Antibody replacements against the DUF6915 family protein from Chitinophaga

Target, DUF6915 family protein from Chitinophaga: MNYWKHSLLSKKKFDGEAADYLHIHKFLDSSKLFYFNLRHRILLHHTYGIDLCTKKFGETLVNSSNQTILVRDIAAEHCKEDLLGVVPTLNQWFKY

Starting antibody Fv, each chain numbered sequentially, heavy chain residues marked H: and light chain residues L: VH: QVQLQQSGADLVRPGASVKLSCTASGFTITDDWIHWVKQRPEQGLEWIGRIDPKDGDTKYAPKFQDKATLTADTSSNTAYLQLSSLTSEDTAVYYCGRLGFEGSWGQGTTLTVSS VL: DIVMTQSQKLMSTSVGDRVSITCKASQILDGKVAWYQQKPGQSPKPLIYLASIRYTGVPDRFTGSGSGTDFTLTINNVQSDDLADYFCLQHDYYPHTFGAGTKLELK

The two are predicted to dock like this:
Amino acid sequence: MNYWKHSLLSKKKFDGEAADYLHIHKFLDSSKLFYFNLRHRILLHHTYGIDLCTKKFGETLVNSSNQTILVRDIAAEHCKEDLLGVVPTLNQWFKY
Amino acid sequence: QVQLQQSGADLVRPGASVKLSCTASGFTITDDWIHWVKQRPEQGLEWIGRIDPKDGDTKYAPKFQDKATLTADTSSNTAYLQLSSLTSEDTAVYYCGRLGFEGSWGQGTTLTVSS
Amino acid sequence: DIVMTQSQKLMSTSVGDRVSITCKASQILDGKVAWYQQKPGQSPKPLIYLASIRYTGVPDRFTGSGSGTDFTLTINNVQSDDLADYFCLQHDYYPHTFGAGTKLELK
């Protein structure tokens, strides 16, 4: 259900309807289904995970209010909301 | 060295407004959100809100919605907290901070509101 | 608003001990809990984020754990430098909310 919360935040920031953004947030949170660990975000919550998101869904989407939104902006906002304002690189996740 | 340097202690009268500053060094203020936190001995730590200096987007705790205004000036690498209609309840230490991976807090600004 | 309850306001310990500081959320969280250390006259210092990940420079004797509503900061081999106030923060819901703190003092 965390991805629905992100979809509501996307509606507030980008207009349209929350359902317009649901597939983006489900993709970014998809690792949660396979990991028992609070670190599940390491798989997709980073700059490369955002790039994967744009490859999967395209660079843009058109919301139900007929506005064109960058998919990377939706994905970046998902990461920032989870991580207190940061879109990390994968290296930052590993903390050497 | 990464730092958030906050403006110095301030003494103000009730009803006035004040603008507290938070200047980044060692990083660009648009890299992360800047969060603001109020601390009083009896009430502990309270999250005021945050700003994304990249686009000016803000989020406030409802308690502070009509009290606080967050802004950022990317050219001076500085975030600001403006507090309006000051009362004795606004007497506190105010912190700015990055709360994500890079985690850093300013040294705090003591605000005293006294009649 | 989410209430973060730190039921122990004060904990007495000895150097070398293991101490567990708890934080209970008023509803289920998705692991978005952070821990901070604060000494008198200083700003809070980050210890843990996302319930279990240490910030850079934090000694590995500090560990975070828990899920759902129950979160724990464990300090192994307590040092005198660890005597401070400890606060949890939830950032899963707006507004973000802190626990009231647990003071760790030397016996």
């Amino acid at each position: 259900m965390n991805y629905w919360k992100h979809s509501l935040l996307s509606k507030k920031k980008f207009d349209g309807e929350a359902a317009d953004y649901l597939h983006i947030h489900k993709f970014l949170d998809s690792s949660k289904l396979f990991y028992f660990n609070l670190r599940h975000r390491i798989l997709l919550h980073h700059t490369y995970g955002i790039d994967l998101c744009t490859k999967k869904f395209g660079e843009t989407l058109v919301n139900s209010s007929n506005q064109t939104i960058l998919v990377r902006d939706i994905a970046a906002e998902h990461c920032k909301e989870d991580l207190l304002g940061v879109v990390p690189t994968l290296n930052q996740w590993f903390k050497y | 060295q990464v730092q958030l340097q906050q403006s110095g202690a301030d003494l103000v009268r009730p009803g006035a407004s004040v603008k507290l500053s938070c200047t980044a060094s060692g990083f660009t203020i648009t890299d992360d959100w800047i969060h603001w936190v109020k601390q009083r001995p009896e009430q502990g730590l309270e999250w005021i809100g945050r700003i994304d200096p990249k686009d000016g987007d803000t989020k406030y705790a409802p308690k502070f919605q009509d009290k606080a205004t967050l802004t950022a000036d990317t050219s001076s690498n500085t975030a600001y907290l403006q507090l309006s209609s000051l009362t004795s309840e606004d007497t506190a230490v105010y912190y700015c901070g990055r709360l994500g991976f890079e985690g850093s807090w300013g040294q705090g600004t003591t605000l005293t509101v006294s009649s | 608003d989410i209430v973060m309850t730190q039921s122990q306001k004060l904990m007495s310990t000895s150097v070398g001990d293991r101490v567990s500081i708890t934080c209970k959320a008023s509803q289920i969280l998705d692991g978005k809990v952070a821990w901070y250390q604060q000494k008198p006259g200083q700003s809070p210092k980050p210890l843990i984020y996302l319930a279990s990940i240490r910030y850079t420079g934090v000694p590995d004797r500090f560990t975070g754990s828990g899920s759902g509503t129950d979160f724990t900061l464990t300090i192994n081999n307590v040092q005198s430098d660890d005597l401070a106030d400890y606060f949890c923060l939830q950032h899963d819901y707006y507004p973000h909310t802190f626990g009231a703190g647990t003071k760790l003092e030397l016996k």

Everything below, structures and outcomes alike, is computed by a structure prediction model; no experiment has tested any of it.

1. The first candidate puts isoleucine in place of H:Asp32, which sits in CDR-H1 with only slight contact to target Gly85 and Val86, and isoleucine in place of H:Leu99, which rests against target Leu84 from CDR-H3. As a result of these replacements, predicted affinity toward the target is neither gained nor lost, and the starting design remains the incumbent, the best design so far. H:Ile32 now lies against Val86, and H:Ile99 keeps the Leu84 contact. The second swap exchanges one aliphatic side chain for another of the same size, which probably explains why little changes there.

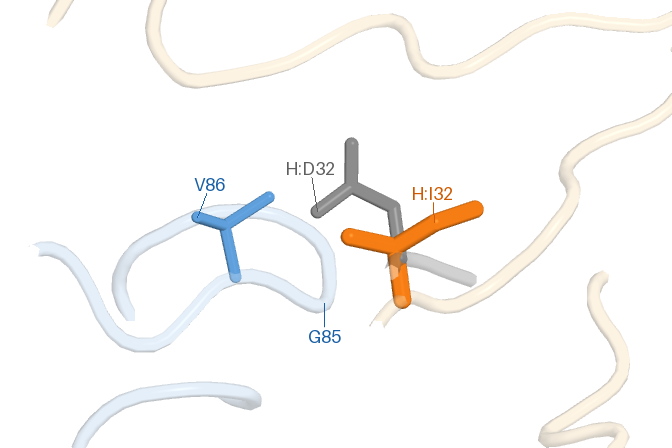
Isoleucine (orange) in place of H:Asp32 (gray), with target Gly85 and Val86 in blue. In every panel, a dashed line is a polar contact in that particular model; the text goes by what most predictions agree on, which may be fewer bonds.

2. The next candidate has histidine in place of H:Arg50, which forms a salt bridge with target Glu81, and asparagine in place of L:Tyr94, which hydrogen-bonds to the same glutamate and lies against it. It seems that this variant binds the target about as strongly as the incumbent, by prediction, so the incumbent stays. Neither new side chain holds a steady contact. Two interactions with Glu81 disappear at no visible cost, which suggests that they contribute little in this model.

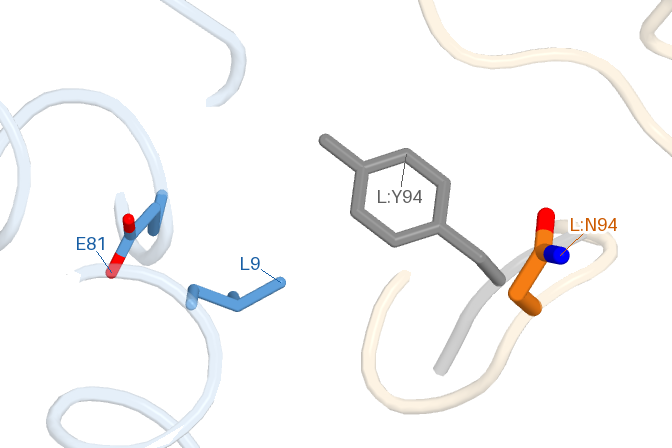
Asparagine in place of L:Tyr94, with target Leu9 and Glu81.

3. Here leucine stands in place of H:Glu102, which hydrogen-bonds to target Gln92, and phenylalanine in place of L:Tyr93, which lies against target Lys5. With both in place, the binder is predicted to match the incumbent, which is kept. H:Leu102 only grazes Val86, Gln92 and Tyr96, and L:Phe93 has just a light contact with Lys5. Elsewhere, H:Trp33 gains a backbone hydrogen bond with Gly85 and H:Phe101 reaches Val86, which may offset the losses.

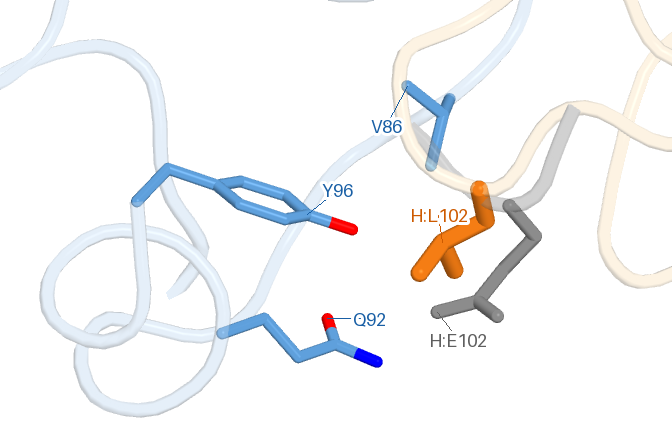
Leucine in place of H:Glu102, with target Val86, Gln92 and Tyr96.

4. Three replacements come together: lysine in place of H:Leu99, which touches target Leu84; lysine in place of L:Leu50, which sits against target Leu83 and Trp93 from CDR-L2; and phenylalanine in place of L:Tyr93, beside target Lys5. As a result, predicted affinity toward the target is lost by a large margin, and the incumbent stands. The model no longer settles on a placement for the antibody, so there are no new contacts to read. A likely factor is the placing of two positive charges where the interface had been greasy, though the trio cannot be separated.

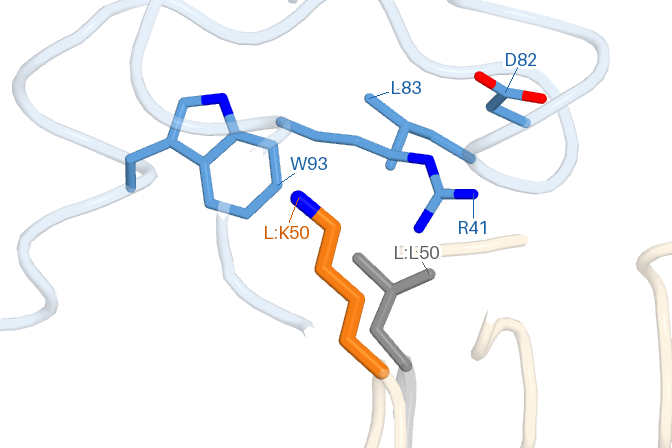
Lysine in place of L:Leu50, laid onto the earlier design's pose, with target Arg41, Asp82, Leu83 and Trp93.

5. This candidate carries serine in place of L:Thr56, which has a marginal contact with target Lys95, and leucine in place of L:Asp92, which forms a salt bridge with target Lys5 and a hydrogen bond to it through its own backbone. It seems that the variant binds the target less strongly than the incumbent, by prediction, and it is dropped. L:Leu92 retains only a faint contact with Lys5, while L:Asp30 loses its salt bridge with target Lys32. Leucine has no charge to offer a lysine, which probably accounts for part of the loss.

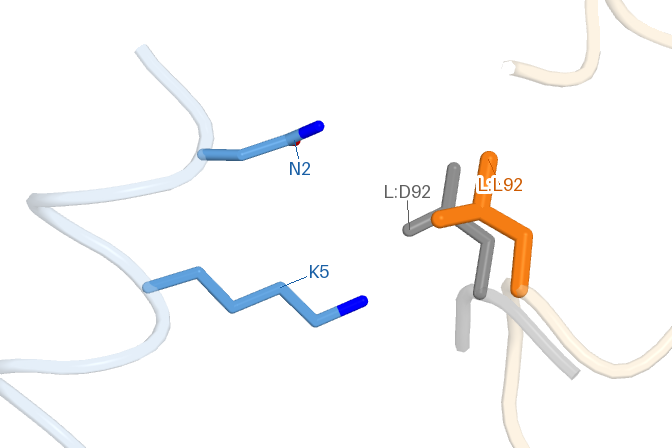
Leucine in place of L:Asp92, with target Asn2 and Lys5.

6. Two neighbors in CDR-H3 change, with tyrosine in place of H:Gly100, which brushes target Leu83, Leu84 and Val86, and histidine in place of H:Phe101, which lies against Leu83, Pro88, Gln92 and Trp93. Histidine also takes the place of L:Tyr93, beside target Lys5. With these in place, the binder is predicted to underperform the incumbent, which is retained. H:Tyr100 covers Leu83 and Leu84, and L:His93 hydrogen-bonds to Lys5, but H:His101 contacts only Val86. The more polar histidine is probably a poorer fit than phenylalanine for this largely nonpolar surface.

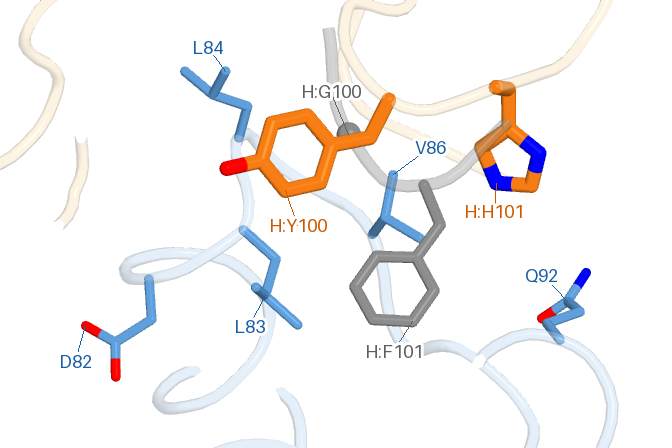
Tyrosine in place of H:Gly100 and histidine in place of H:Phe101, with the old binder laid onto the new pose and target Leu83, Leu84, Val86 and Gln92 among the residues drawn.

7. Serine goes in place of H:Asp31, which skims target Gly85, and in place of L:Leu50, which touches target Leu83 and Trp93. As a result of these replacements, predicted affinity toward the target is neither gained nor lost, and the incumbent is unchanged. H:Ser31 behaves as the aspartate did, and L:Ser50 makes only slight contact with Leu38 and Leu83. Apparently the leucine's contacts at L:50 can be given up cheaply.

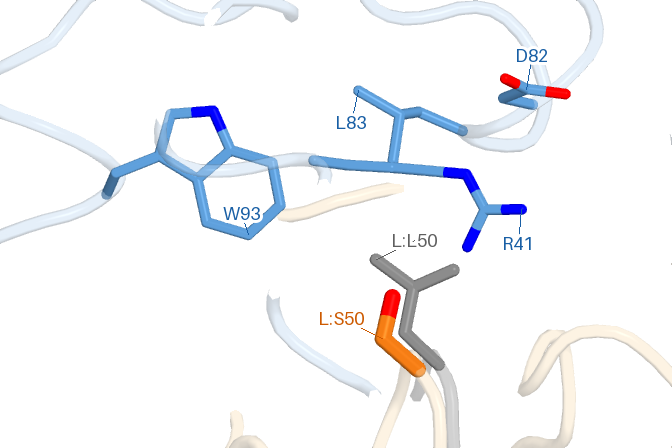
Serine in place of L:Leu50, with target Arg41, Asp82, Leu83 and Trp93.

8. Now serine is in place of H:Asp32, near target Gly85 and Val86; tyrosine in place of H:Asp57, a CDR-H2 residue close to the like-charged target Glu77; and histidine in place of L:Leu50, against target Leu83 and Trp93. It seems that this variant binds the target more strongly than the incumbent, by prediction, and all three replacements are carried forward. H:Tyr57 lies against target Lys13, and L:His50 hydrogen-bonds to the backbone of Asp82 while still touching Leu83. Removing a negative charge from beside Glu77 probably helps, but the three shares are unknown.

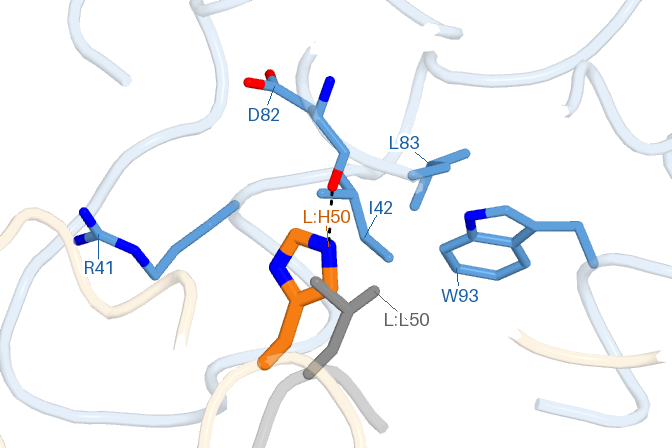
Histidine in place of L:Leu50, with target Arg41, Ile42, Asp82, Leu83 and Trp93.

9. Built on that design, the next candidate has glutamate in place of H:Asp55, which forms a salt bridge with target Lys13, and tyrosine in place of H:Phe101, now set against target Leu83, Val86, Pro88 and Tyr96. With both in place, the binder is predicted to underperform the incumbent, which stays. H:Glu55 keeps its salt bridge but comes near the like-charged Glu77. H:Tyr101 gains a hydrogen bond to the backbone of Gln92 and loses Leu83 and Pro88. The added hydroxyl may suit this nonpolar site poorly.

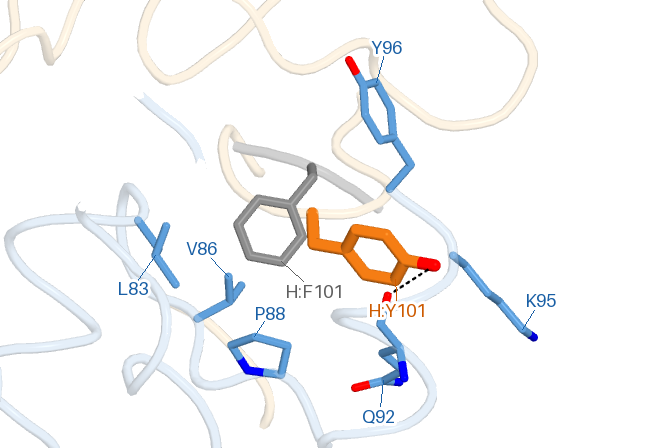
Tyrosine in place of H:Phe101, with target Leu83, Val86, Pro88, Gln92, Lys95 and Tyr96.

10. Aspartate returns in place of H:Ser32, which skims target Gly85 and Val86, and another aspartate goes in place of H:Gly100, which has slight contact with target Leu83 and Leu84. As a result, predicted affinity toward the target is lost by a large margin, and both are discarded. H:Asp100 lies against Leu84 and Val86, while H:Phe101 loses Leu83 and L:His50 loses its hydrogen bond to Asp82. Negative charge beside nonpolar side chains is a plausible cause, though the two positions changed together.

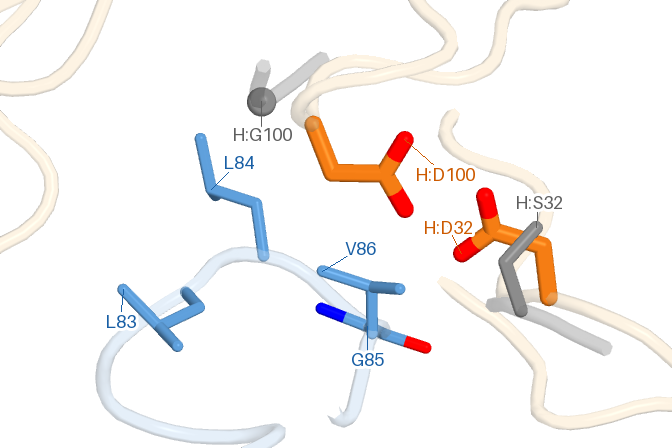
Aspartate in place of H:Ser32 and of H:Gly100, with target Leu83, Leu84, Gly85 and Val86.

11. This candidate has glutamate in place of H:Lys59, which sits near the like-charged target Lys12; proline in place of H:Phe101, against target Leu83, Val86, Pro88 and Tyr96; and glycine in place of L:Asp92, which bonds to target Met1 and Lys5. It seems that the variant binds the target less strongly than the incumbent, by prediction, so nothing is kept. H:Glu59 gains a salt bridge with Lys12, but H:Pro101 touches only Val86 and Tyr96, and L:Gly92 loses the Lys5 salt bridge. The smaller, non-aromatic proline and the missing acid probably outweigh the new charge pair.

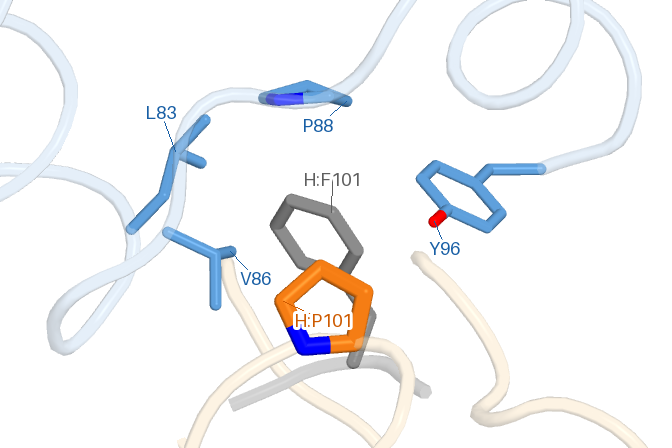
Proline in place of H:Phe101, with target Leu83, Val86, Pro88 and Tyr96.

12. Glutamate goes in place of H:Trp33, which lies against target Lys80, Glu81 and Gly85; arginine in place of L:Lys32, which has a like-charged neighbor in target Lys32 and touches Asp82; and threonine in place of L:His50, which contacts Asp82 and Leu83. With these in place, the binder is predicted to underperform the incumbent by a wide margin, and the incumbent remains. H:Glu33 loses Lys80 and Glu81 and comes near Glu77, while L:Arg32 gains a salt bridge with Asp82. Losing a large aromatic ring and adding a negative charge near Glu77 probably hurts.

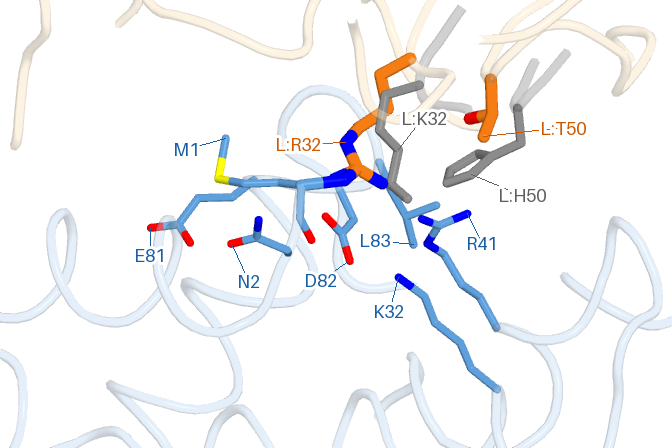
Arginine in place of L:Lys32 and threonine in place of L:His50, with target Met1, Lys32, Arg41, Asp82 and Leu83 among the residues drawn.

13. Two replacements follow: glycine in place of H:Leu99, which rests on target Leu84, and glutamate in place of L:Tyr93, which lies against target Lys5. As a result, predicted affinity toward the target is gained, and both are carried forward. L:Glu93 keeps its contact with Lys5 and adds a salt bridge, a natural match of opposite charges. H:Gly99 has only marginal contacts, and nothing in them shows whether it helps or is merely tolerated.

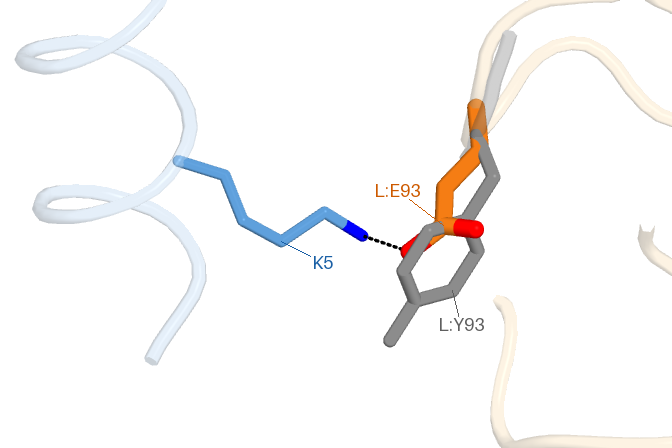
Glutamate in place of L:Tyr93, with target Lys5.

14. Histidine is placed in place of H:Trp33, beside target Lys80, Glu81 and Gly85; methionine in place of L:His91, against target Leu83 and Leu84; and leucine in place of L:Glu93, which pairs with target Lys5. It seems that this variant binds the target far less strongly than the incumbent, by prediction, and it is set aside. The model finds no dependable placement, so new contacts cannot be described. The smaller ring at H:33 and the lost charge at L:93 are both reasonable suspects.

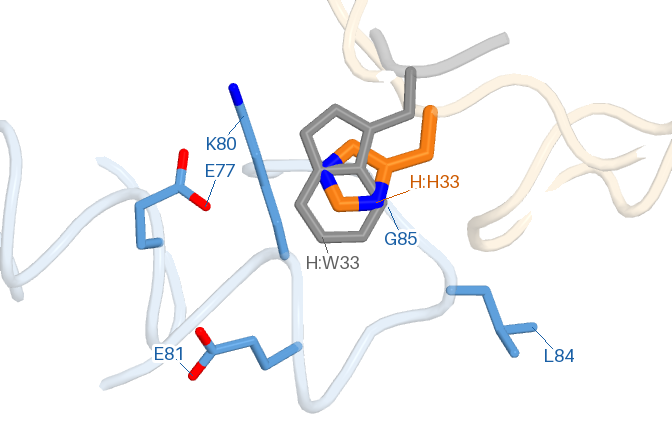
Histidine in place of H:Trp33, with target Glu77, Lys80, Glu81, Leu84 and Gly85.

15. Three light chain residues change: glutamate in place of L:Asp30, which forms salt bridges with target Lys32 and Arg41; histidine in place of L:Tyr49, which hydrogen-bonds to the backbone of target Leu83; and serine in place of L:Arg54, which grazes target Tyr96. With these in place, the binder is predicted to underperform the incumbent, which is kept. L:Glu30 holds Lys32 but loses the Arg41 salt bridge, and the other two lose steady contact. The same charge on a longer side chain is evidently not equivalent here.

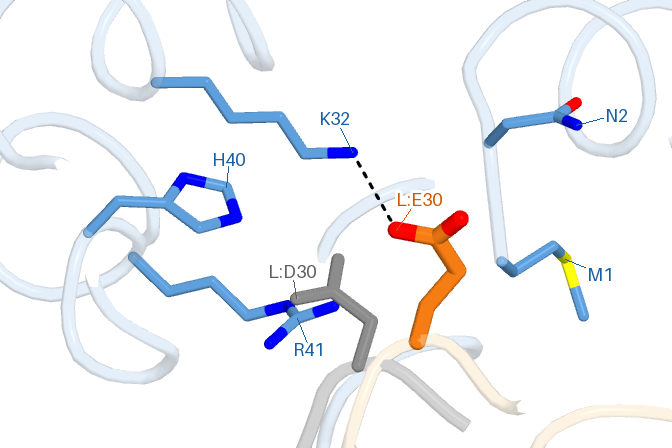
Glutamate in place of L:Asp30, with target Met1, Asn2, Lys32, His40 and Arg41.

16. Asparagine goes in place of H:Gly103, which has no steady contact; aspartate in place of L:Gly31, which skims target Leu38; and asparagine in place of L:Lys32, which forms a salt bridge with target Asp82 but sits near the like-charged Arg41. As a result, predicted affinity toward the target is gained, and all three are carried forward. L:Asp31 forms a salt bridge with Arg41, and L:Asn32 hydrogen-bonds to Asp82 and touches Met1. Replacing positive charge with negative near Arg41 probably contributes.

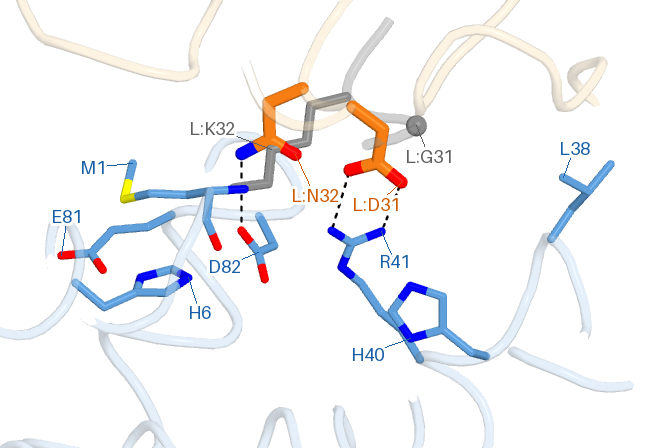
Aspartate in place of L:Gly31 and asparagine in place of L:Lys32, with target Met1, Leu38, Arg41 and Asp82 among the residues drawn.

17. This candidate has tryptophan in place of H:Phe101, which lies against target Pro88, Gln92, Trp93 and Tyr96; glutamate in place of L:Ile28, near target Lys5; and glycine in place of L:Thr56, near target Tyr96. It seems that the variant binds the target less strongly than the incumbent, by prediction, and the incumbent stands. H:Trp101 touches the same four residues, and the other two contacts remain slight. L:Ile53 loses Leu38, but the contacts do not really explain the result.

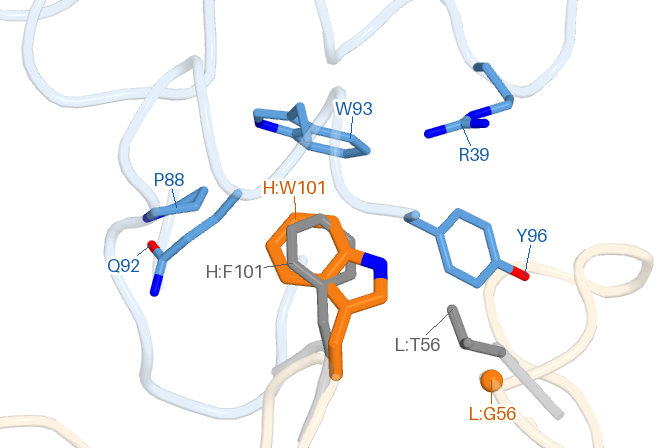
Tryptophan in place of H:Phe101 and glycine in place of L:Thr56, with target Arg39, Pro88, Gln92, Trp93 and Tyr96.

18. Serine is in place of H:Asp55, which forms a salt bridge with target Lys13, and tyrosine in place of H:Phe101, against target Pro88, Gln92, Trp93 and Tyr96. With both in place, the binder is predicted to underperform the incumbent by a wide margin, and neither is kept. H:Ser55 has no steady contact, and H:Tyr101 hydrogen-bonds to Gln92 but loses Trp93. Serine cannot replace the charge that pairs with Lys13, a probable part of the loss.

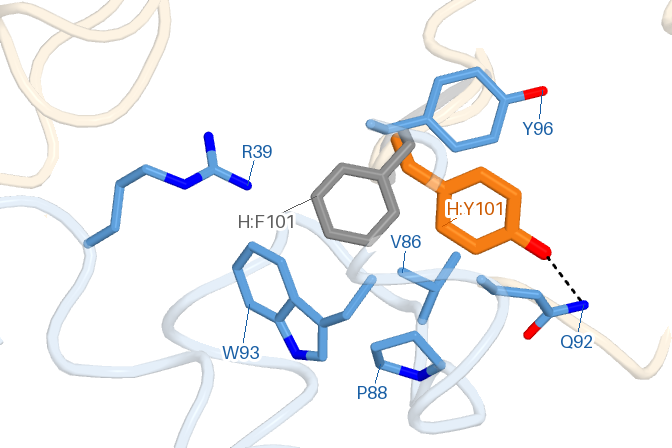
Tyrosine in place of H:Phe101, with target Val86, Pro88, Gln92, Trp93 and Tyr96 among the residues drawn.

The sixteenth candidate is therefore the overall best, and is predicted to bind far more strongly than the starting design. It carries H:Ser32, H:Tyr57, H:Gly99, H:Asn103, L:Asp31, L:Asn32, L:His50 and L:Glu93.

Final design, heavy and light chains: VH: QVQLQQSGADLVRPGASVKLSCTASGFTITDSWIHWVKQRPEQGLEWIGRIDPKDGYTKYAPKFQDKATLTADTSSNTAYLQLSSLTSEDTAVYYCGRGGFENSWGQGTTLTVSS VL: DIVMTQSQKLMSTSVGDRVSITCKASQILDDNVAWYQQKPGQSPKPLIYHASIRYTGVPDRFTGSGSGTDFTLTINNVQSDDLADYFCLQHDEYPHTFGAGTKLELK

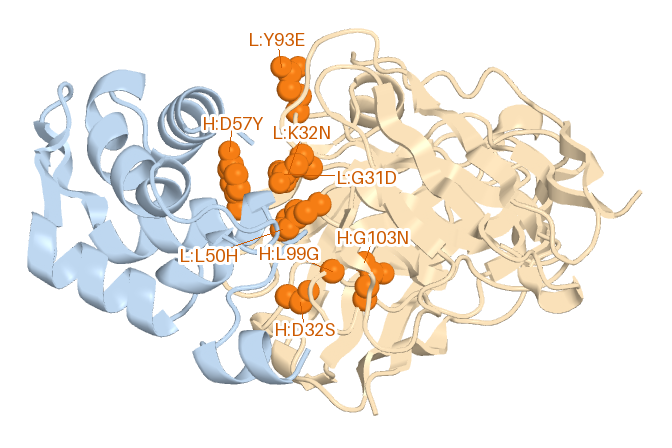
The whole final complex, with the target pale blue, the binder pale orange and the side chains that differ from the start as orange spheres.

What the predictions favor is an antibody that matches two kinds of surface. Toward the target's basic residues they favor acids: L:Asp92 and L:Glu93 for Lys5, L:Asp30 and L:Asp31 for Lys32 and Arg41, and H:Asp55 for Lys13. Length seems to matter too, since glutamate at L:30 and H:55 appears only in weaker candidates. Toward the patch formed by Pro88, Gln92, Trp93 and Tyr96 they favor phenylalanine at H:101; histidine, tyrosine, proline and tryptophan all appear there in losing candidates, though never alone. Tryptophan at H:33 looks similarly valuable beside Lys80, Glu81 and Gly85.

Other positions are more forgiving. H:99 accepts isoleucine or glycine, L:50 accepts serine and does well with histidine, and the salt bridge from H:Arg50 to Glu81 seems dispensable. The things to avoid are lysine at H:99 or L:50, acids near Glu77 or beside Leu84 and Val86, and positive charge near Arg41. Because every candidate combined at least two replacements, each of these lessons is a well-supported suspicion at most, not an isolated effect.